# Shaping a nanobody against a TNase-like protein

The target was a TNase-like domain-containing protein from Alphaproteobacteria, and the sequence used may be just one domain of it. The site spanned helices, strands and loops, mixing hydrophobic side chains with many acidic ones.

Target sequence: MIPPPDPPAIIGQASVIDGDTLEIHGQRIRLWGIDAPESGQTCERGGQTYRCGQQAALRLARDIDGQVVTCAPHGRRDRYRRIVAKCSINMVSDSEWERVDVPVDLAAGLVVVGWAVDFPRYSGGEYADEEAMARESRNGMHAGTFIAPWEWRGRPR

Starting nanobody: QVQLQESGGGLVAAGGSLRLSCAASGNISSIVVMGWYRQAPGKERELVASISYRDITNYADSVKGRFTISRDNAKNTVYLAMASLKPEDTAVYYCAAATAADSPLGILTLDSAGYWGQGTQVTVSS

Computed backbone of the complex, before any changes:
């Protein structure tokens, strides 16, 4: 049996819903391969609690900076009926560069700055290098302590 | 802190080749992009090439097809292979690097480059 063709790319101006979720043209899109802290999730740094879920969403919005986002669907919709996709932008600087040779992966950017983690069950370790860099540099959430977003979701109330 | 040390500059005849090296040391785990700028006398410093931690490369139009940037993670070193050199390539070549905090998507700019080497002279004779 021939597998179905990949759905077409979703291209447009994105609204950031949370640190790993976008909305383009009314469609919710989950960034493939990573997990960002939940909107209500808190982390600790220097003995202080902070809203790391809000920080992750703000960082994703800053990285997009109003640019057109291209999302290439990757696999089936998740359990919440969101499209799961690899999303990219083409340019993040207007100064010295003529162009970026390839699209820049938004998921990789969030992991390397410590506002998302690799989700190996889905990614097969695609973003493990970015996560190691973030941990070694103590970027973002790695400057303190946090629990994995998938563990946060499973916490008893 | 990060230290960048260039080497490999020198005098070469037009049409010749050189390979520059930039070794990074110190707290290098935060570096997401390294590259080369050059500055000829009386001119502004300009980008030559950059390479990100994902091996995404970028080149100035004036060097495309002649220069190749590469990196060796085991040695924390970036190389610029320069071929078909022209007298207009004569300049001081500076290694530059940016951290994830300043350039999370791995784009090197004069504003995002937080670390610079001391420079190495490349002179291309007629």
């Amino acid at each position: 049996m021939i597998p179905p063709p990949d759905p077409p790319a979703i291209i447009g101006q994105a609204s950031v819903i949370d640190g790993d979720t976008l909305e383009i043209h009314g469609q919710r899109i989950r960034l493939w391969g990573i997990d960002a802290p939940e909107s209500g999730q808190t982390c600790e740094r220097g003995g202080q609690t902070y809203r790391c879920g809000q920080q992750a969403a703000l960082r994703l919005a800053r990285d997009i900076d109003g640019q057109v986002v291209t999302c290439a669907p990757h696999g089936r919709r998740d359990r919440y009926r969101r499209i799961v996709a690899k999303c990219s932008i083409n340019m993040v600087s207007d100064s010295e560069w003529e162009r970026v040779d390839v699209p820049v992966d938004l998921a990789a950017g969030l992991v390397v700055v410590g506002w998302a983690v690799d989700f190996p069950r889905y990614s097969g370790g695609e973003y493990a290098d970015e996560e190691a860099m973030a941990r070694e540099s103590r970027n973002g959430m790695h400057a303190g302590t946090f629990i994995a977003p998938w563990e946060w979701r499973g916490r008893p109330r | 802190q990060v230290q960048l040390q260039e080497s490999g500059g020198g005098l070469v005849a037009a049409g010749g080749s050189l390979r520059l090296s930039c070794a990074a040391s110190g707290n290098i785990s935060s570096i997401v992009v390294m590259g080369w700028y050059r500055q000829a006398p009386g001119k502004e410093r300009e980008l030559v090439a950059s390479i990100s931690y994902r091996d995404i490369t970028n080149y100035a139009d004036s060097v495309k097809g002649r220069f190749t940037i590469s990196r060796d993670n085991a040695k924390n070193t970036v190389y610029l292979a320069m071929a078909s050199l022209k007298p207009e390539d004569t300049a001081v070549y500076y290694c530059a690097a940016a951290t994830a905090a300043d350039s999370p998507l791995g784009i090197l700019t004069l504003d995002s480059a937080g670390y610079w080497g001391q420079g190495t002279q490349v002179t291309v004779s007629s």

Every structure and binding effect described here was computed, and none was measured. Residues are numbered sequentially along each chain, with no antibody numbering scheme. Each variant was made from the template, meaning the best design up to that point.

## CDR1 and CDR3 along the helices

The first variant combined S29R in CDR1 with A100V in CDR3, and what the pair did, basically, was leave predicted binding as it was. The binder's Arg29 traded serine's hydrogen bonds to target Ser137 for a salt bridge with Glu136, while its Val100 settled against target Val112, which alanine had only grazed. Gains and losses may have cancelled, and neither mutation was kept.

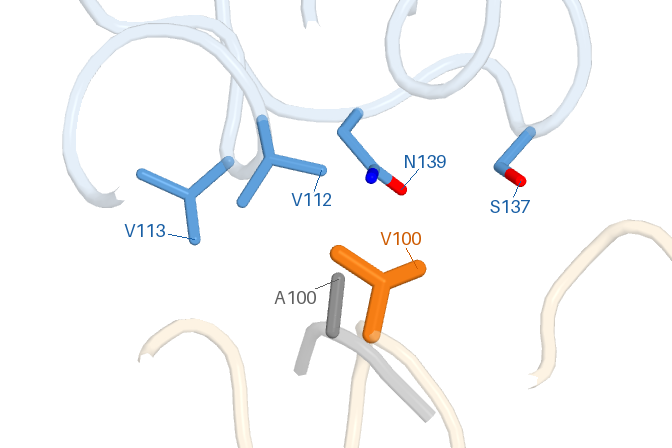
A100V near target Val112, Val113, Ser137 and Asn139, with the old side chain in gray, the new one in orange and target residues in blue. Throughout, dashed lines are the polar contacts of just the one model drawn; a bond that most other predictions lack is treated as absent in the text.

Under A101P, in CDR3, predicted binding to the target was better. Alanine had hardly reached target Arg59, whereas Pro101 made a backbone hydrogen bond to it, and the binder's Pro104 gained contacts with target Asp63 and Gly109. Proline restricts the backbone, so it may have held the loop in a shape that suited this surface. This variant became the template.

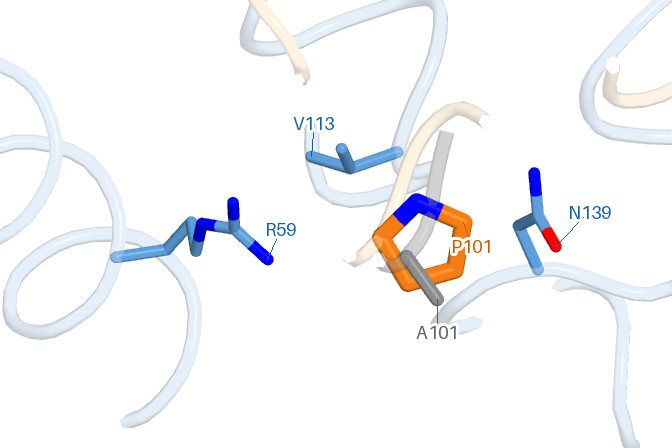
A101P beside target Arg59, Val113 and Asn139.

## CDR2 and the neighboring loops

The binder bearing Y53W and N58I, both in CDR2, was predicted to stick to the target better than the template. Trp53 kept tyrosine's hydrogen bond to target Glu130 and its contact with Met133, and the larger ring also reached Ala108 and Val112. Ile58 lay against target Trp97 as well as Val100, which asparagine had already touched. Both plausibly buried more hydrophobic surface, though their contributions could not be separated. Both were carried forward.

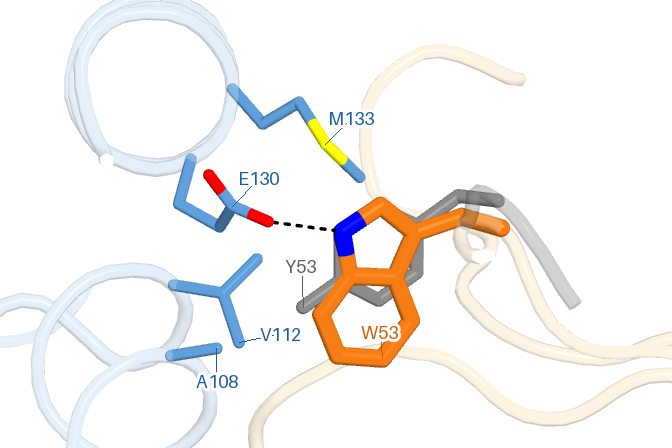
Y53W among target Ala108, Val112, Glu130 and Met133.

What S30G did in CDR1 was leave modelled binding about where it had been. This position hydrogen-bonded to target Ser137 through the backbone, which glycine could do too, so the serine side chain appeared to add little. The template kept Ser30.

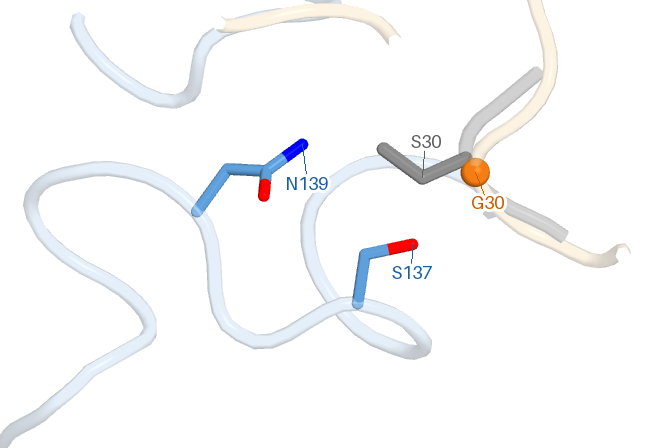
S30G next to target Ser137 and Asn139.

## CDR3 at the target's strands

Under L105I, computed binding was worse. The binder's Leu105 had nestled among target Ile89, Met91, Val104 and Leu106, and isoleucine held on to only Val104. The two side chains are equal in size, but isoleucine branches closer to the backbone, which probably put its bulk in the wrong place for this hydrophobic patch. Leucine stayed.

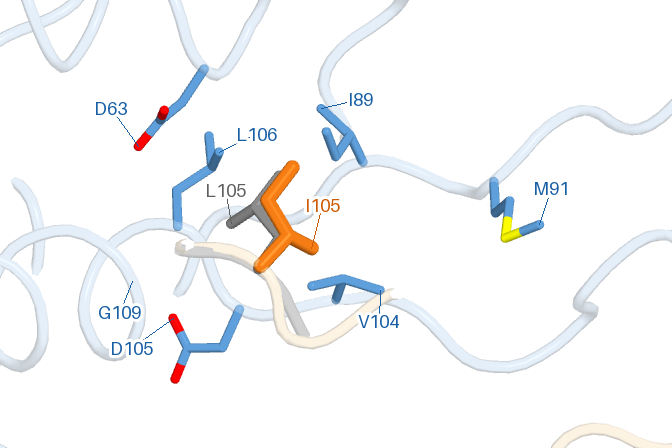
L105I with target residues including Ile89, Met91, Val104 and Leu106.

A binder carrying I31Y in CDR1 and L105V in CDR3 was expected to hold the target less well than the template. Position 31 only skimmed target Met133 with either side chain. Valine, shorter than leucine and branched like isoleucine, again retained just target Val104. CDR1 also lost its hydrogen bonds to target Ser137, so the decline could not be pinned on one mutation, and both were dropped.

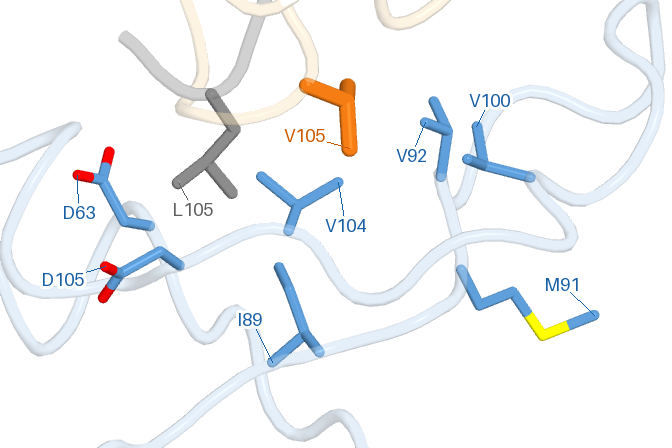
L105V with target residues including Ile89, Met91, Val92 and Val104.

## CDR2 around target Glu130 and Met133

What W53R did, basically, was reduce predicted binding. Arginine formed a salt bridge with target Asp129 and still touched Met133, but it gave up the contacts with Ala108 and Val112 and the hydrogen bond to Glu130. A new charge pair apparently could not replace a broad ring, and Trp53 remained.

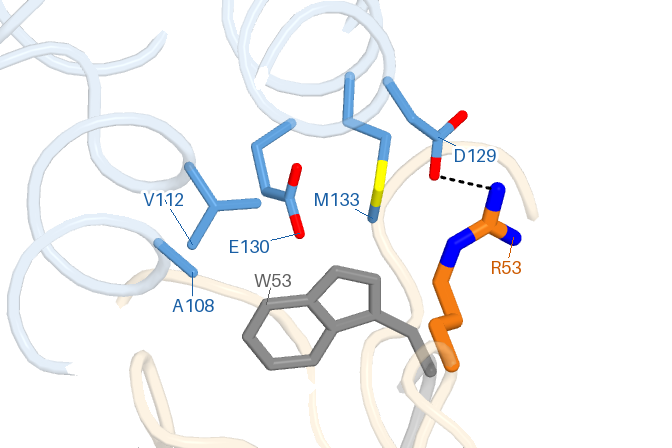
W53R amid target Ala108, Val112, Asp129, Glu130 and Met133.

Under W53K, modelled binding was far worse. Lysine preserved only the contact with target Met133 and, unlike arginine, found no salt bridge, which may explain the steeper fall. Acidic neighbors evidently did not make this a good place for a positive charge. The mutation was discarded.

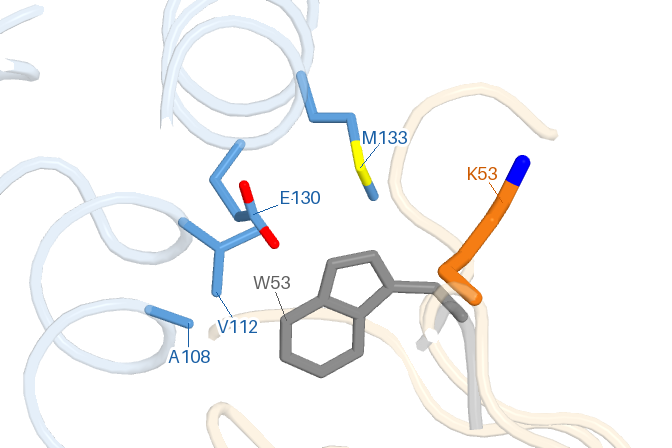
W53K facing target Ala108, Val112, Glu130 and Met133.

The binder bearing W53L and Y59R, both in CDR2, was predicted to stick less well than the template. Leucine rested against target Glu130 and Met133, but could not donate a side-chain hydrogen bond and fell short of Ala108 and Val112. Binder position 59 merely brushed target Glu98 before and after. The contacts pointed to the lost ring, although Y59R was never tested alone. Neither mutation was kept.

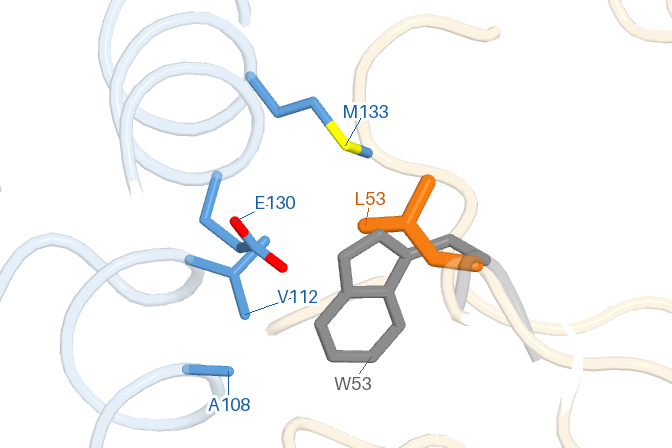
W53L alongside target Ala108, Val112, Glu130 and Met133.

What W53V did was weaken computed binding. The small valine scarcely reached target Met133 and lost tryptophan's other partners altogether. Hydrophobic character alone seemed insufficient here without reach or a hydrogen bond donor, and the template was unchanged.

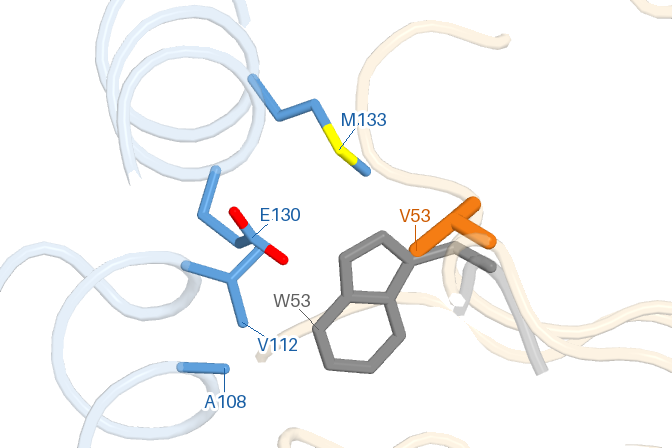
W53V shown with target Ala108, Val112, Glu130 and Met133.

Under the CDR2 pair R54V and Y59N, predicted binding was far worse. The binder's Arg54 had formed salt bridges with target Glu126 and Glu130 while leaning on Ala108 and Tyr127. Valine was left with a glancing contact to Glu130, and binder position 59 stayed at the fringe of target Glu98. Removing a long, positive side chain from an acidic patch was the likelier cause, though no variant isolated it. Both mutations were set aside.

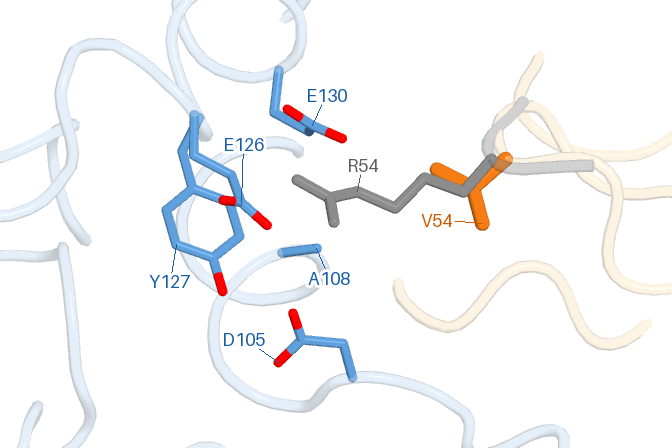
R54V near target Asp105, Ala108, Glu126, Tyr127 and Glu130.

## Across the three binding loops

The binder bearing W53Y and L105F was predicted to grip the target better than the template. Position 53 returned to its original tyrosine, keeping the hydrogen bond to target Glu130 and the contact with Met133 but releasing Ala108 and Val112. Phe105 let go of target Ile89, retained Met91, Val104 and Leu106, and added Asp63, Asp105 and Gly109.

Elsewhere, the binder's framework residues Tyr37 and Leu47 engaged target Asp94, the tyrosine through a hydrogen bond, and its Ile58 met target Ser93. The wider footprint of the flat phenyl ring offered a plausible explanation, but the mutations were only tested together. Both entered the template.

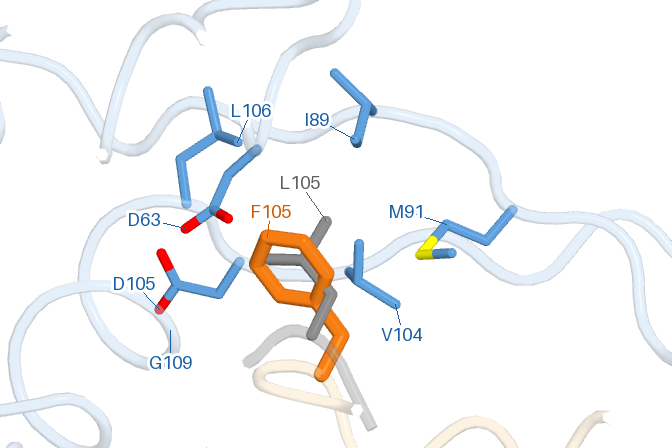
L105F surrounded by target Asp63, Ile89, Met91, Val104, Asp105, Leu106 and Gly109.

What S29D and S30G did together in CDR1 was leave expected binding essentially unchanged. Asp29 lost serine's hydrogen bond to target Ser137 and sat against the similarly charged Glu136, while Gly30 preserved the backbone hydrogen bond to Ser137. The contacts did not explain why the like charges cost so little. The template retained both serines.

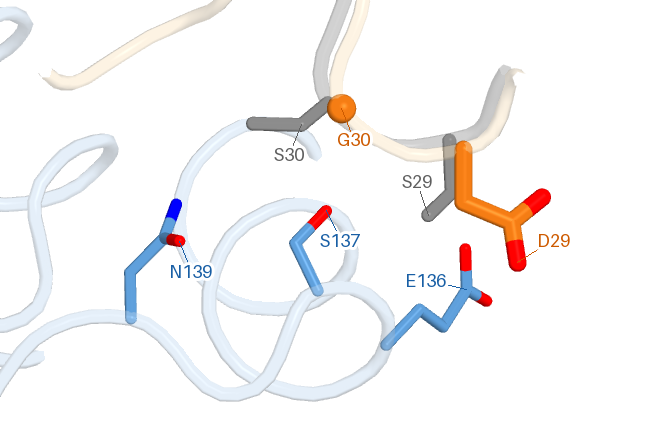
S29D and S30G beside target Glu136, Ser137 and Asn139.

Under F105W, in CDR3, modelled binding was worse. Tryptophan added a hydrogen bond to the backbone of target Asp105 but lost contact with Leu106, and the binder's Ile58 parted from target Ser93. The bulkier ring may have fitted the patch less snugly, outweighing the new bond. Phe105 stayed.

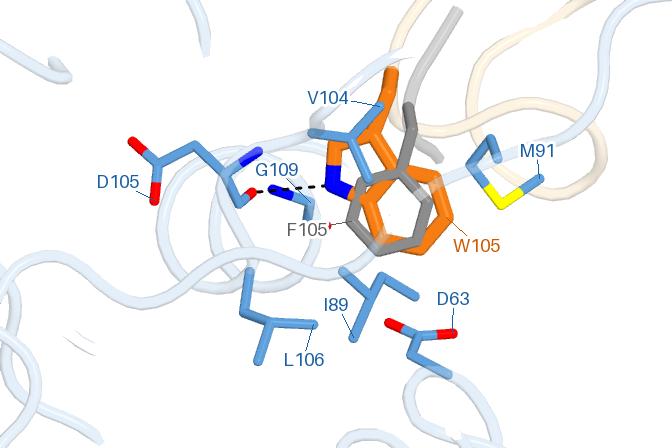
F105W with target residues including Asp63, Met91, Val104, Asp105 and Leu106.

With P101Y in CDR3, the binder was predicted to stick less well than the template. Tyrosine kept the backbone hydrogen bond to target Arg59 but lost proline's contact with Asn139. CDR1 also lost its hydrogen bonds to target Ser137, although the binder's Val32 picked up target Met133. Proline therefore seemed to offer more than the bond to Arg59, perhaps a favorable loop shape, and it was retained.

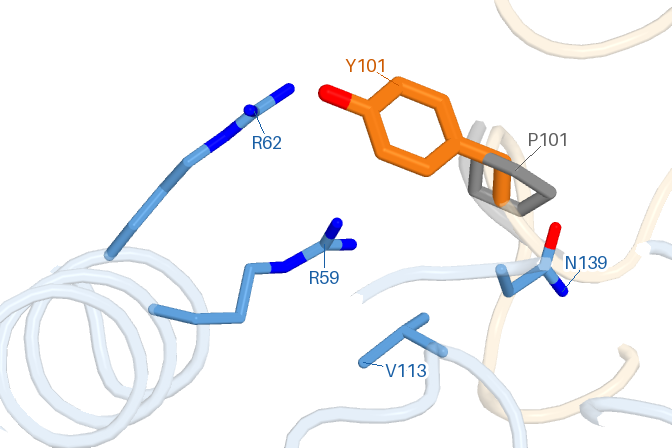
P101Y next to target Arg59, Arg62, Val113 and Asn139.

## The interface as a whole

The best design came from the W53Y and L105F variant and differed from the start by N58I, A101P and L105F. It was predicted to bind far better than the starting nanobody, with a confidently modelled interface.

Final nanobody: QVQLQESGGGLVAAGGSLRLSCAASGNISSIVVMGWYRQAPGKERELVASISYRDITIYADSVKGRFTISRDNAKNTVYLAMASLKPEDTAVYYCAAATAPDSPFGILTLDSAGYWGQGTQVTVSS

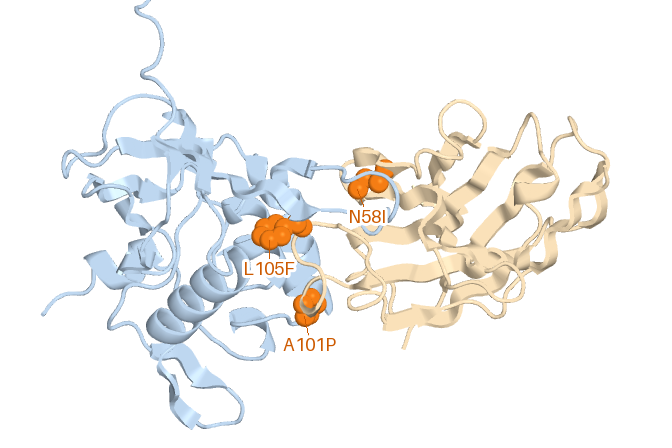
The whole final complex, with the target in pale blue, the binder in pale orange and side chains that differ from the start as orange spheres.

The predictions favored a binder anchored through CDR2 and CDR3. In CDR2, position 53 did best with tyrosine or tryptophan, aromatic rings able to cover target Met133 while hydrogen-bonding to Glu130. Next to it, the binder's Arg54 supplied a positive charge for the acidic helix. Its Ile58 added hydrophobic contact, although that mutation's own effect was never isolated.

In CDR3, the predictions favored proline at 101, beside target Arg59 and Asn139, and phenylalanine at 105, spread over target Met91, Val104 and Leu106. CDR1 positions 29 and 30 were more forgiving, with no clear gain or loss in the variants tried.

The choices to avoid, by these predictions, were positively charged or aliphatic side chains at binder position 53, early-branching or oversized ones at 105, tyrosine at 101 and, probably, the loss of Arg54. A new salt bridge or hydrogen bond was not enough when it came at the expense of a well-fitted ring.